Engineer: A tryptophan sits on a strand of this site, with a tyrosine right beside it. The target is a DUF4377 domain-containing protein from Dysgonomonas, and the binder is a nanobody.

Target sequence: MHKSILALLGIILFLGSCTNNKNVERLTVASDYGACVGVVPQKCLWIKAEGSDQWEFWYSDIEGFNYEPGYEYVLEVKRESVALPAADQSSIKYVLEKVISKTRKQSEGLPM

Starting binder: EVQLQASGGGLVQPGGSLRLSCAASGISIRFRDMSWYRQAPGKQREVVATIKADGTTNYQDSVEGRFTISRDMAKNTVYLQMNSLKPEDTAVYFCNARFGGRGPGEYWGQGTQVTVSS

A model of the two together, with the target as the first chain:
Amino acid sequence: MHKSILALLGIILFLGSCTNNKNVERLTVASDYGACVGVVPQKCLWIKAEGSDQWEFWYSDIEGFNYEPGYEYVLEVKRESVALPAADQSSIKYVLEKVISKTRKQSEGLPM
Amino acid sequence: EVQLQASGGGLVQPGGSLRLSCAASGISIRFRDMSWYRQAPGKQREVVATIKADGTTNYQDSVEGRFTISRDMAKNTVYLQMNSLKPEDTAVYFCNARFGGRGPGEYWGQGTQVTVSS
Repeated sequence: MHKSILALLGIILFLGSCTNNKNVERLTVASDYGACVGVVPQKCLWIKAEGSDQWEFWYSDIEGFNYEPGYEYVLEVKRESVALPAADQSSIKYVLEKVISKTRKQSEGLPM
Repeated sequence: EVQLQASGGGLVQPGGSLRLSCAASGISIRFRDMSWYRQAPGKQREVVATIKADGTTNYQDSVEGRFTISRDMAKNTVYLQMNSLKPEDTAVYFCNARFGGRGPGEYWGQGTQVTVSS
């Protein structure tokens, strides 16, 4: 009962996230950068959105995330509004909320 | 490969309705501002409706109240429900995906023709 109560309390505390899920995204981040083209050729993270089986380039920063090649991550990131964004910038930024896992491995199926 | 496949255009009488679809592959619409643009013959391409990554929407004044942009995350598809159509709405409609407001990672679909005529 005491462990079940703690588990239920933990679930209840996280279940309040139904409204917070609107602003929180779960991402898988690949173990290697990809070569992408922004304004100029650059490196981009490869990510999978929750529920997607496809890698795609991530063109934003993830504030607070210290990426290390060689690890596959699962992250929770929060969307936040950016006041007065520059003309070529998104009005939304992504901030690291939590590192769910950090696994030393080579990600499979990265596009070439 | 990234593709935005727009469909649902056609010929409709004034006052009628159409629903446009934009199915995305190779990218998730979840992290992007998705927009519908239109271009009538001899006119500049103009934005009609946008749904931002956070779900907020914006509409051109001439279509507000008549058009609704929406998305289905499970189908990775964006829709434009067009009601009370007018001859002025006749145009080729294009789907656009942008990583926020940034030009890098911008994709365009091929258009779908909407014709509102008696």

How do they meet?

Analyst: The structures and outcomes are all model predictions, so experiments might disagree. Numbering runs sequentially along each chain, not by an antibody scheme. That tryptophan, the target's Trp58, lies against the binder's Phe31 in CDR1 and Phe99 in CDR3. The binder's Arg30 and Arg32 form salt bridges with the target's Glu25 and Glu56, respectively.

Engineer: Is A53V, in CDR2, enhancing, neutral or detrimental for affinity?

Analyst: Enhancing, as predicted. Ala53 only grazes the target's Arg79, Ile92 and Tyr94, whereas valine rests against Arg79 and Ile92. Its extra methyl groups probably fill spare room, although the binder's Asp54 loses contact with Ile92. This mutant becomes the running best.

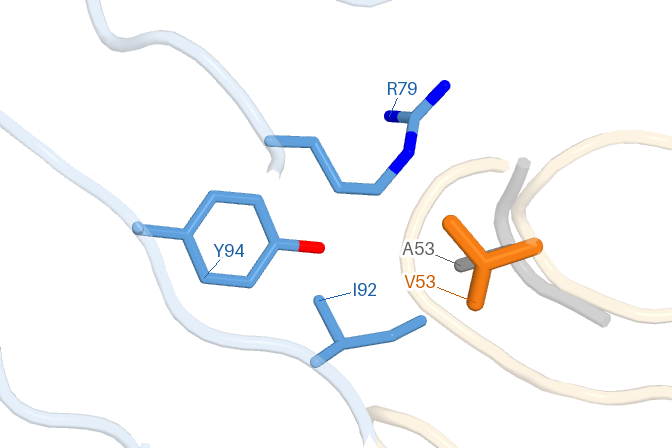
A53V beside the target's Arg79, Ile92 and Tyr94, with the old side chain gray, the new one orange and target residues blue. The close-ups each come from a single predicted structure, whose polar contacts are dashed; the text follows the consensus of the predictions, so the two can differ.

Engineer: Would P104I, in CDR3, be preferred over the running best?

Analyst: Yes, it is predicted to bind better, and it carries forward. Isoleucine meets the target's Gly38 and Tyr59, just as proline does. The binder's Gly101 gains a backbone hydrogen bond with the target's Ser91, while its Gly100 loses one to Ser90. Removing proline's constraint may let the loop settle differently.

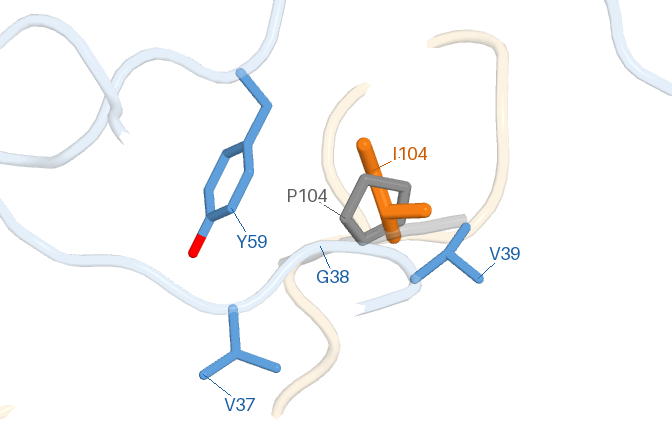
P104I with the target's Val37, Gly38, Val39 and Tyr59.

Engineer: Which way does affinity move with F31Q?

Analyst: Sharply downward in the prediction. Phe31 nestles among the target's Glu25, Leu27, Ile47, Ala49 and Trp58, a mostly nonpolar patch. With glutamine, the binder has no reliable placement. A flexible amide is probably a poor substitute for a flat ring here.

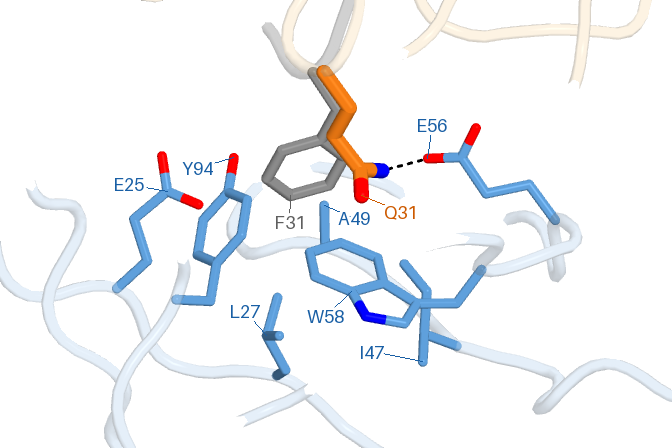
F31Q amid target residues including Glu25, Leu27, Ile47 and Trp58.

Engineer: What does G101Y do to binding strength?

Analyst: Predicted strength decreases. Tyrosine lies against the target's Asp88, Gln89 and Ser90, but the glycine's backbone hydrogen bonds to Ser91 disappear, as does the contact between the binder's Arg102 and Ser90. The added surface apparently fails to compensate for disturbing CDR3.

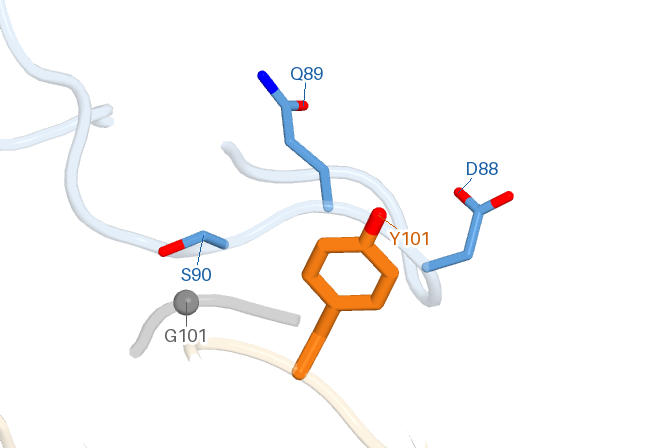
G101Y near the target's Asp88, Gln89 and Ser90, with the old binder overlaid on the new pose.

Engineer: Following F31S, how does the binder compare with the running best?

Analyst: It is expected to bind far worse, and no trustworthy pose emerges. Serine is presumably too small to cover the target's Leu27, Ile47 and Trp58 as the ring does. Phe31 stays.

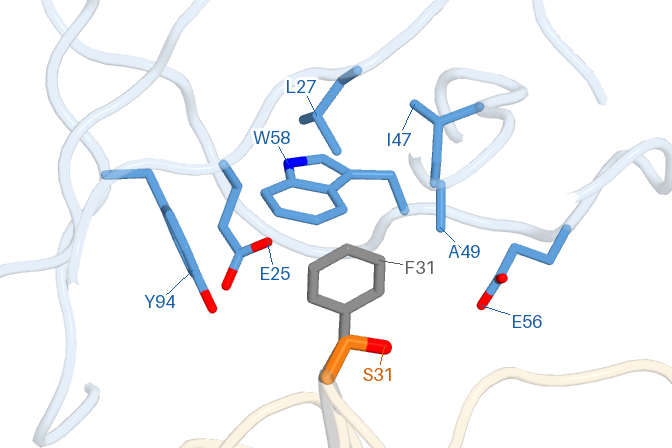
F31S overlaid on the earlier design's pose, near the target's Glu25, Leu27, Ile47 and Trp58.

Engineer: How would you classify F99L?

Analyst: Strongly detrimental to predicted affinity. Phe99 spans the target's Trp58, Tyr59 and Ser60, while leucine keeps only Tyr59. The binder shifts, and its Gly101, Arg102 and Ile104 lose contacts too. The aromatic ring seems to hold CDR3 in place in a way hydrophobicity alone cannot.

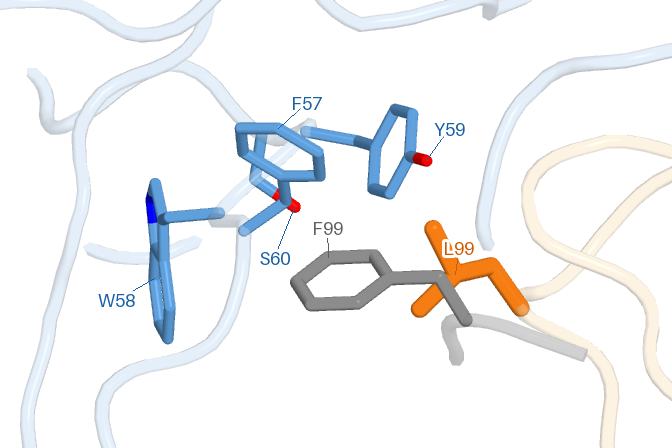
F99L beside the target's Phe57, Trp58, Tyr59 and Ser60.

Engineer: Would G105W be preferred for engaging the target?

Analyst: No, the running best is predicted to bind much better. Gly105 just brushes the target's Tyr59, and tryptophan presses against it along with Val37, Gly38 and Gln42. Yet the binder's Val53 loses the target's Ile92, and its Gly101 and Arg102 lose Ser91 and Ser90. Bulk here may pry other parts of the interface loose.

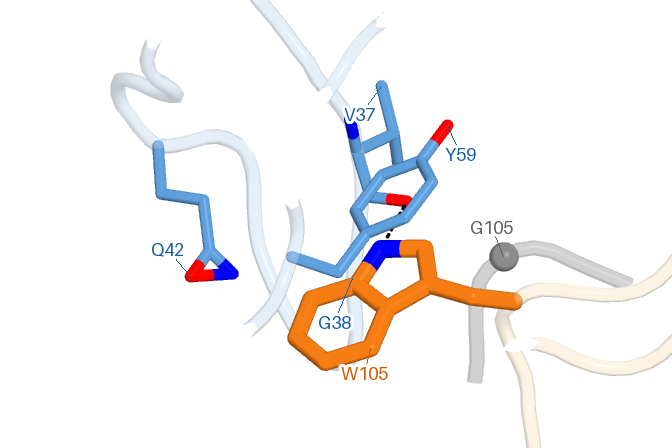
G105W with the target's Val37, Gly38, Gln42 and Tyr59.

Engineer: Where does R32Y take affinity?

Analyst: Upward, by prediction, making this the running best. The salt bridge to the target's Glu56 goes, and tyrosine only skims Glu56, Phe57 and Tyr59. Elsewhere, the binder's Phe31 trades the target's Ile47 for Glu56, its Arg102 trades Ser90 for Lys93, and its Ile104 gains Val39. Its Gly101 loses the backbone bond with Ser91. Tyrosine's own contacts don't explain the gain, which may come from this wider resettling.

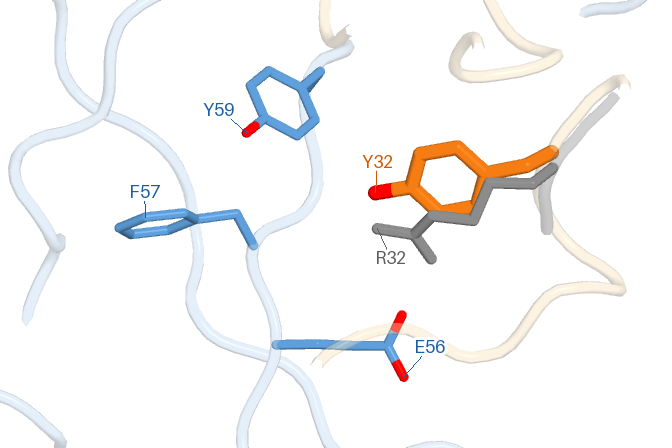
R32Y near the target's Glu56, Phe57 and Tyr59.

Engineer: What is the impact of T56G, in the binder's CDR2?

Analyst: Computed binding strength is essentially unaffected. Neither threonine nor glycine makes lasting contact with the target, so there is probably little to lose. The running best keeps threonine.

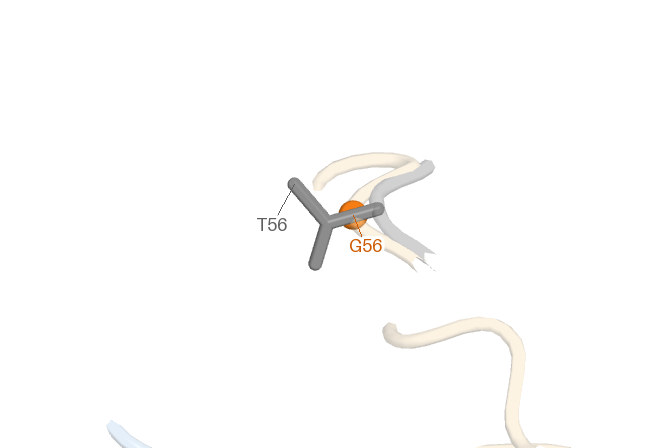
T56G, with no target residue near enough to draw.

Engineer: How does the G26S mutant compare?

Analyst: It is predicted to bind comparably and is not adopted. Gly26, in CDR1, lightly touches the target's Gln54 and Glu56, and serine adds only a glancing contact with Trp55. A small polar group seems tolerated at this edge.

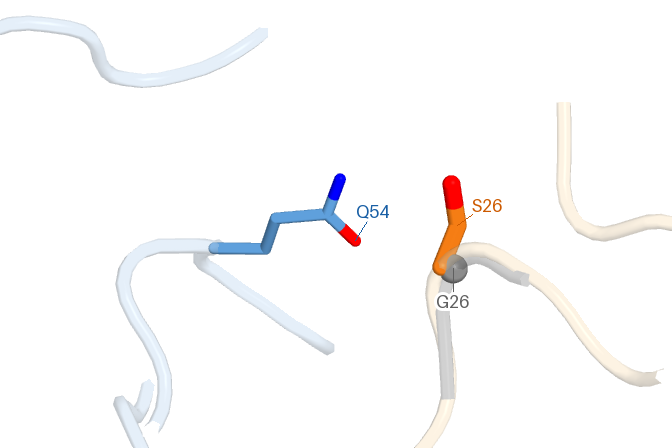
G26S beside the target's Gln54.

Engineer: Is S28Y enhancing, neutral or detrimental?

Analyst: Detrimental, in the model. Ser28 hydrogen-bonds to the target's Glu56 through both backbone and side chain. Tyrosine keeps the backbone bond and reaches the target's Ala49, but gives up the side-chain bond. The binder's Arg30 gains packing against the target's Glu25, while its Arg102 leaves Lys93. A short hydroxyl appears better placed for the Glu56 carboxylate.

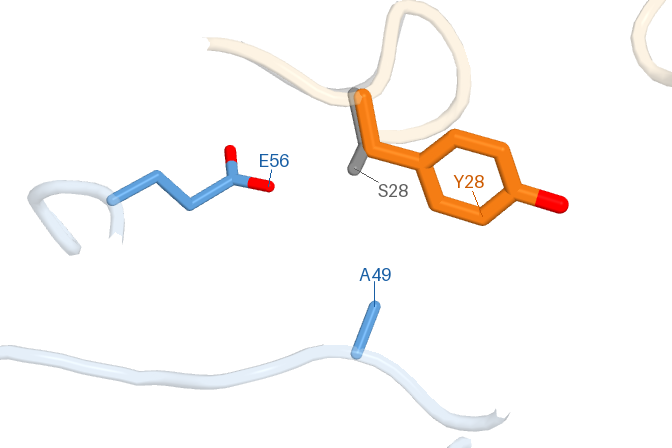
S28Y with the target's Ala49 and Glu56.

Engineer: Would Y32L be preferred over the running best?

Analyst: No, it is expected to bind far worse, with no dependable pose. Tyr32's light contacts with the target's Glu56, Phe57 and Tyr59 hardly account for that. Arginine and tyrosine both offer a flat group with polar atoms, which leucine lacks, and that may matter here.

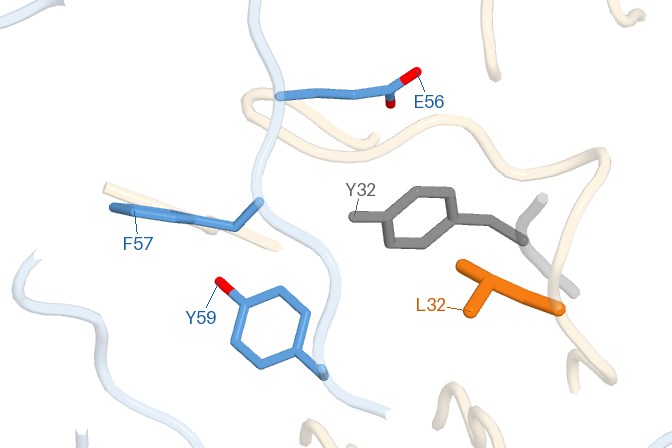
Y32L near the target's Glu56, Phe57 and Tyr59.

Engineer: In which direction does G105L move affinity?

Analyst: Steeply downward, according to the prediction. Leucine sits against the target's Gly38 and Tyr59, where glycine hardly touches, but the binder's Tyr107 loses its packing against Tyr59. The binder's Phe31 regains the target's Ile47, and its Arg102 swaps Lys93 for Ser90. Together with the tryptophan mutant, this suggests that the loop needs glycine's small size or backbone freedom.

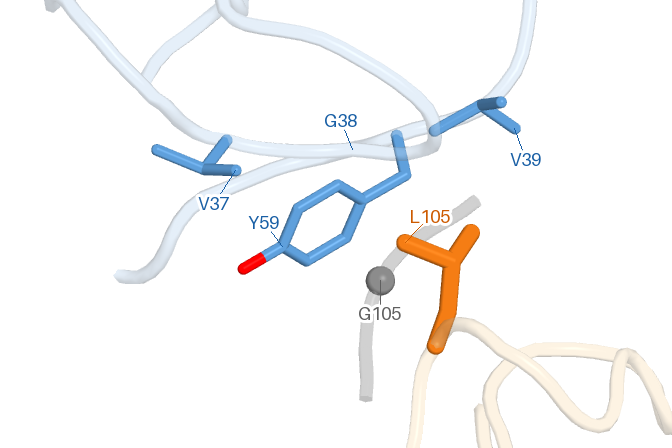
G105L with the target's Val37, Gly38, Val39 and Tyr59.

Engineer: How does R102L affect binding strength?

Analyst: It is about unchanged in the model, so arginine stays. Arg102 makes backbone hydrogen bonds with the target's Ser60 and leans on Lys93. Leucine instead meets the target's Asp88, Gln89 and Ser90, while the binder's Ile104 exchanges Val39 for Tyr59. The loop seems to have alternative arrangements of similar worth.

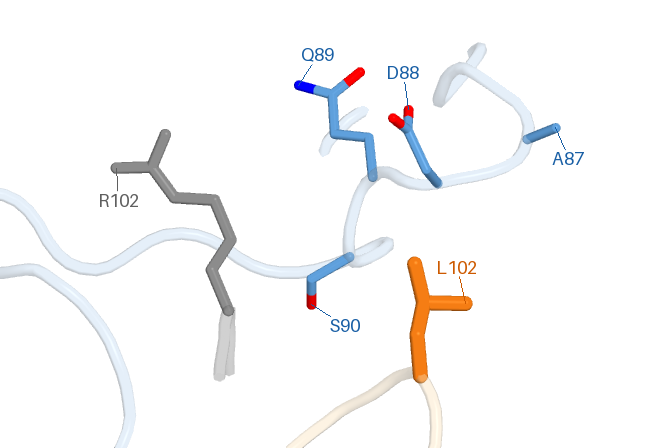
R102L near the target's Ala87, Asp88, Gln89 and Ser90, with the old binder overlaid on the new pose.

Engineer: With F31H, how does the binder compare?

Analyst: It is expected to bind about as well, and phenylalanine is retained. Histidine gives up the target's Leu27, Ala49 and Glu56, but stays against Glu25 and Trp58 and adds a hydrogen bond to Glu25. That bond may offset the lost packing. Unlike glutamine and serine, tried before R32Y, histidine preserves a flat ring, which looks like the key feature.

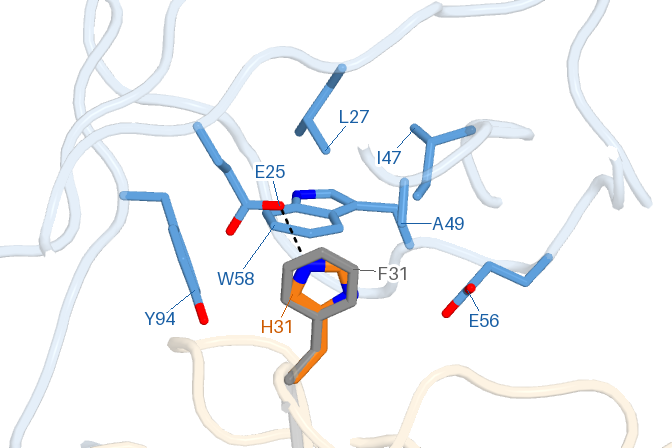
F31H amid target residues including Glu25, Leu27, Ala49 and Trp58.

Engineer: How would you classify F99L now that the binder carries Tyr32?

Analyst: Strongly detrimental again, as computed. Leucine keeps the target's Tyr59 and gains a backbone hydrogen bond to Ser90, but loses Trp58 and Ser60. The pose moves, the binder's Arg102 leaves the target's Lys93, and its Tyr107 stops packing against Tyr59. The ring appears important in both backgrounds.

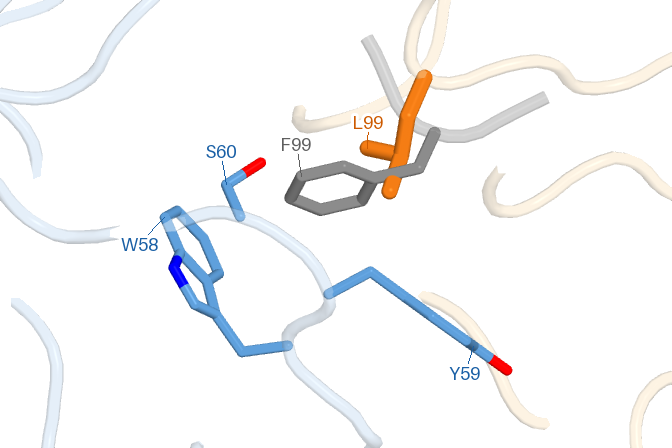
F99L beside the target's Trp58, Tyr59 and Ser60.

Engineer: Would the I104V mutant be preferred?

Analyst: No, neither is predicted to bind better, so isoleucine remains. Both side chains rest against the target's Gly38 and Val39, though the binder's Arg102 moves from Lys93 to Ser90. Either branched hydrophobic residue seems sufficient.

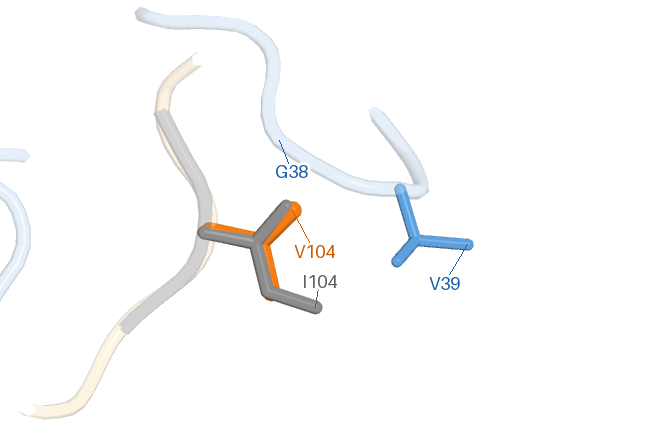
I104V with the target's Gly38 and Val39.

Engineer: Which way does affinity go with I27D?

Analyst: Far downward in the prediction, and the binder finds no convincing pose. Ile27 makes only faint contact with the target's Glu56, so lost contact explains little. Aspartate might repel that glutamate, or remove hydrophobic support for CDR1.

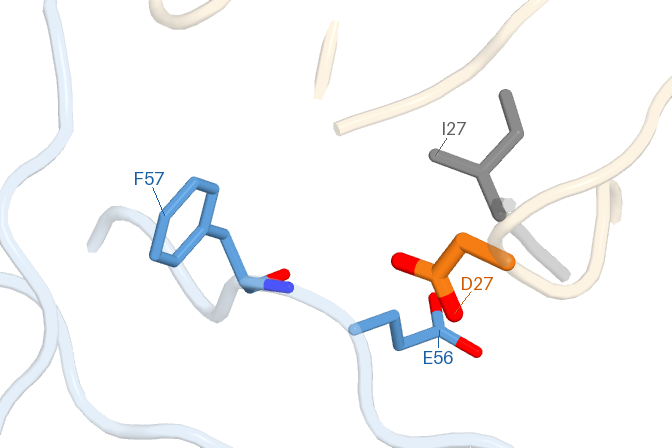
I27D overlaid on the earlier design's pose, near the target's Glu56 and Phe57.

Engineer: What does S28W do to binding strength?

Analyst: Predicted strength falls greatly. Tryptophan reaches the target's Ala49 and Ser52 and keeps the backbone bond to Glu56, but serine's side-chain bond is lost. The binder's Arg102 also leaves the target's Lys93. As with tyrosine, a large ring seems a poor trade for that small hydroxyl.

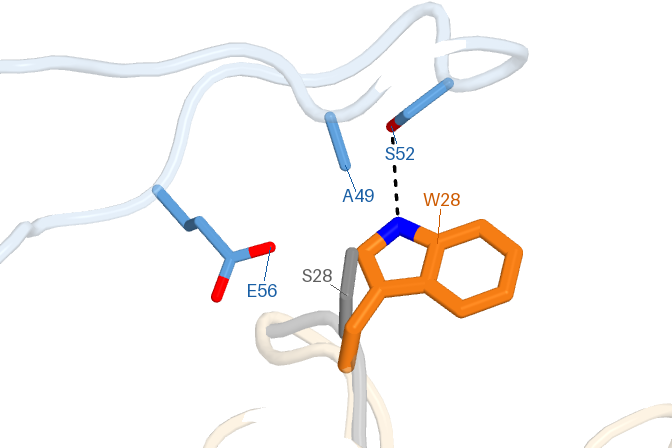
S28W with the target's Ala49, Ser52 and Glu56.

Engineer: Which design comes out best overall?

Analyst: A53V/P104I/R32Y. It is predicted to bind far better than the starting nanobody, and its modelled interface is confident.

Final binder: EVQLQASGGGLVQPGGSLRLSCAASGISIRFYDMSWYRQAPGKQREVVATIKVDGTTNYQDSVEGRFTISRDMAKNTVYLQMNSLKPEDTAVYFCNARFGGRGIGEYWGQGTQVTVSS

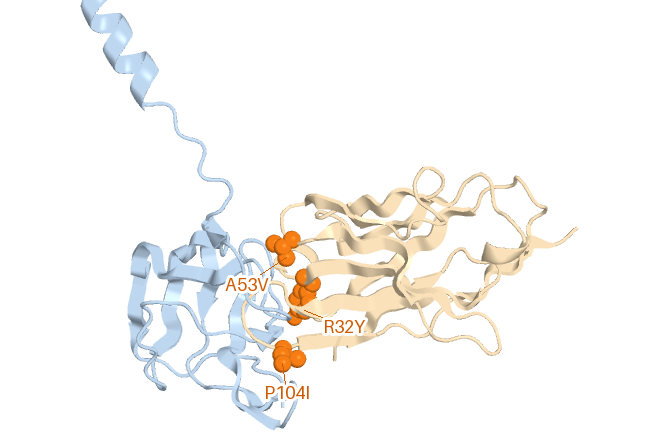
The final complex, with the target pale blue, the binder pale orange and side chains that differ from the start as orange spheres.

Engineer: So what does this target want from a binder?

Analyst: The predictions favor aromatic rings against the target's Trp58: phenylalanine or histidine at binder position 31, and phenylalanine at 99, which also covers Tyr59 and Ser60. They favor valine at 53 against the target's Arg79 and Ile92, isoleucine or valine at 104 against Gly38 and Val39, and tyrosine at 32. Serine suits 28, where it bonds to the target's Glu56. The binder's Arg30 and Tyr107 also meet the target's Glu25 and Tyr59, though neither is tested by an edit.

Binder positions 26, 56 and 102 tolerate the substitutions tried. The predictions disfavor losing the rings at 31 and 99, leucine at 32, aspartate at 27, large aromatics at 28, and bulk in place of the glycines at 101 and 105, even where it adds contact with the target.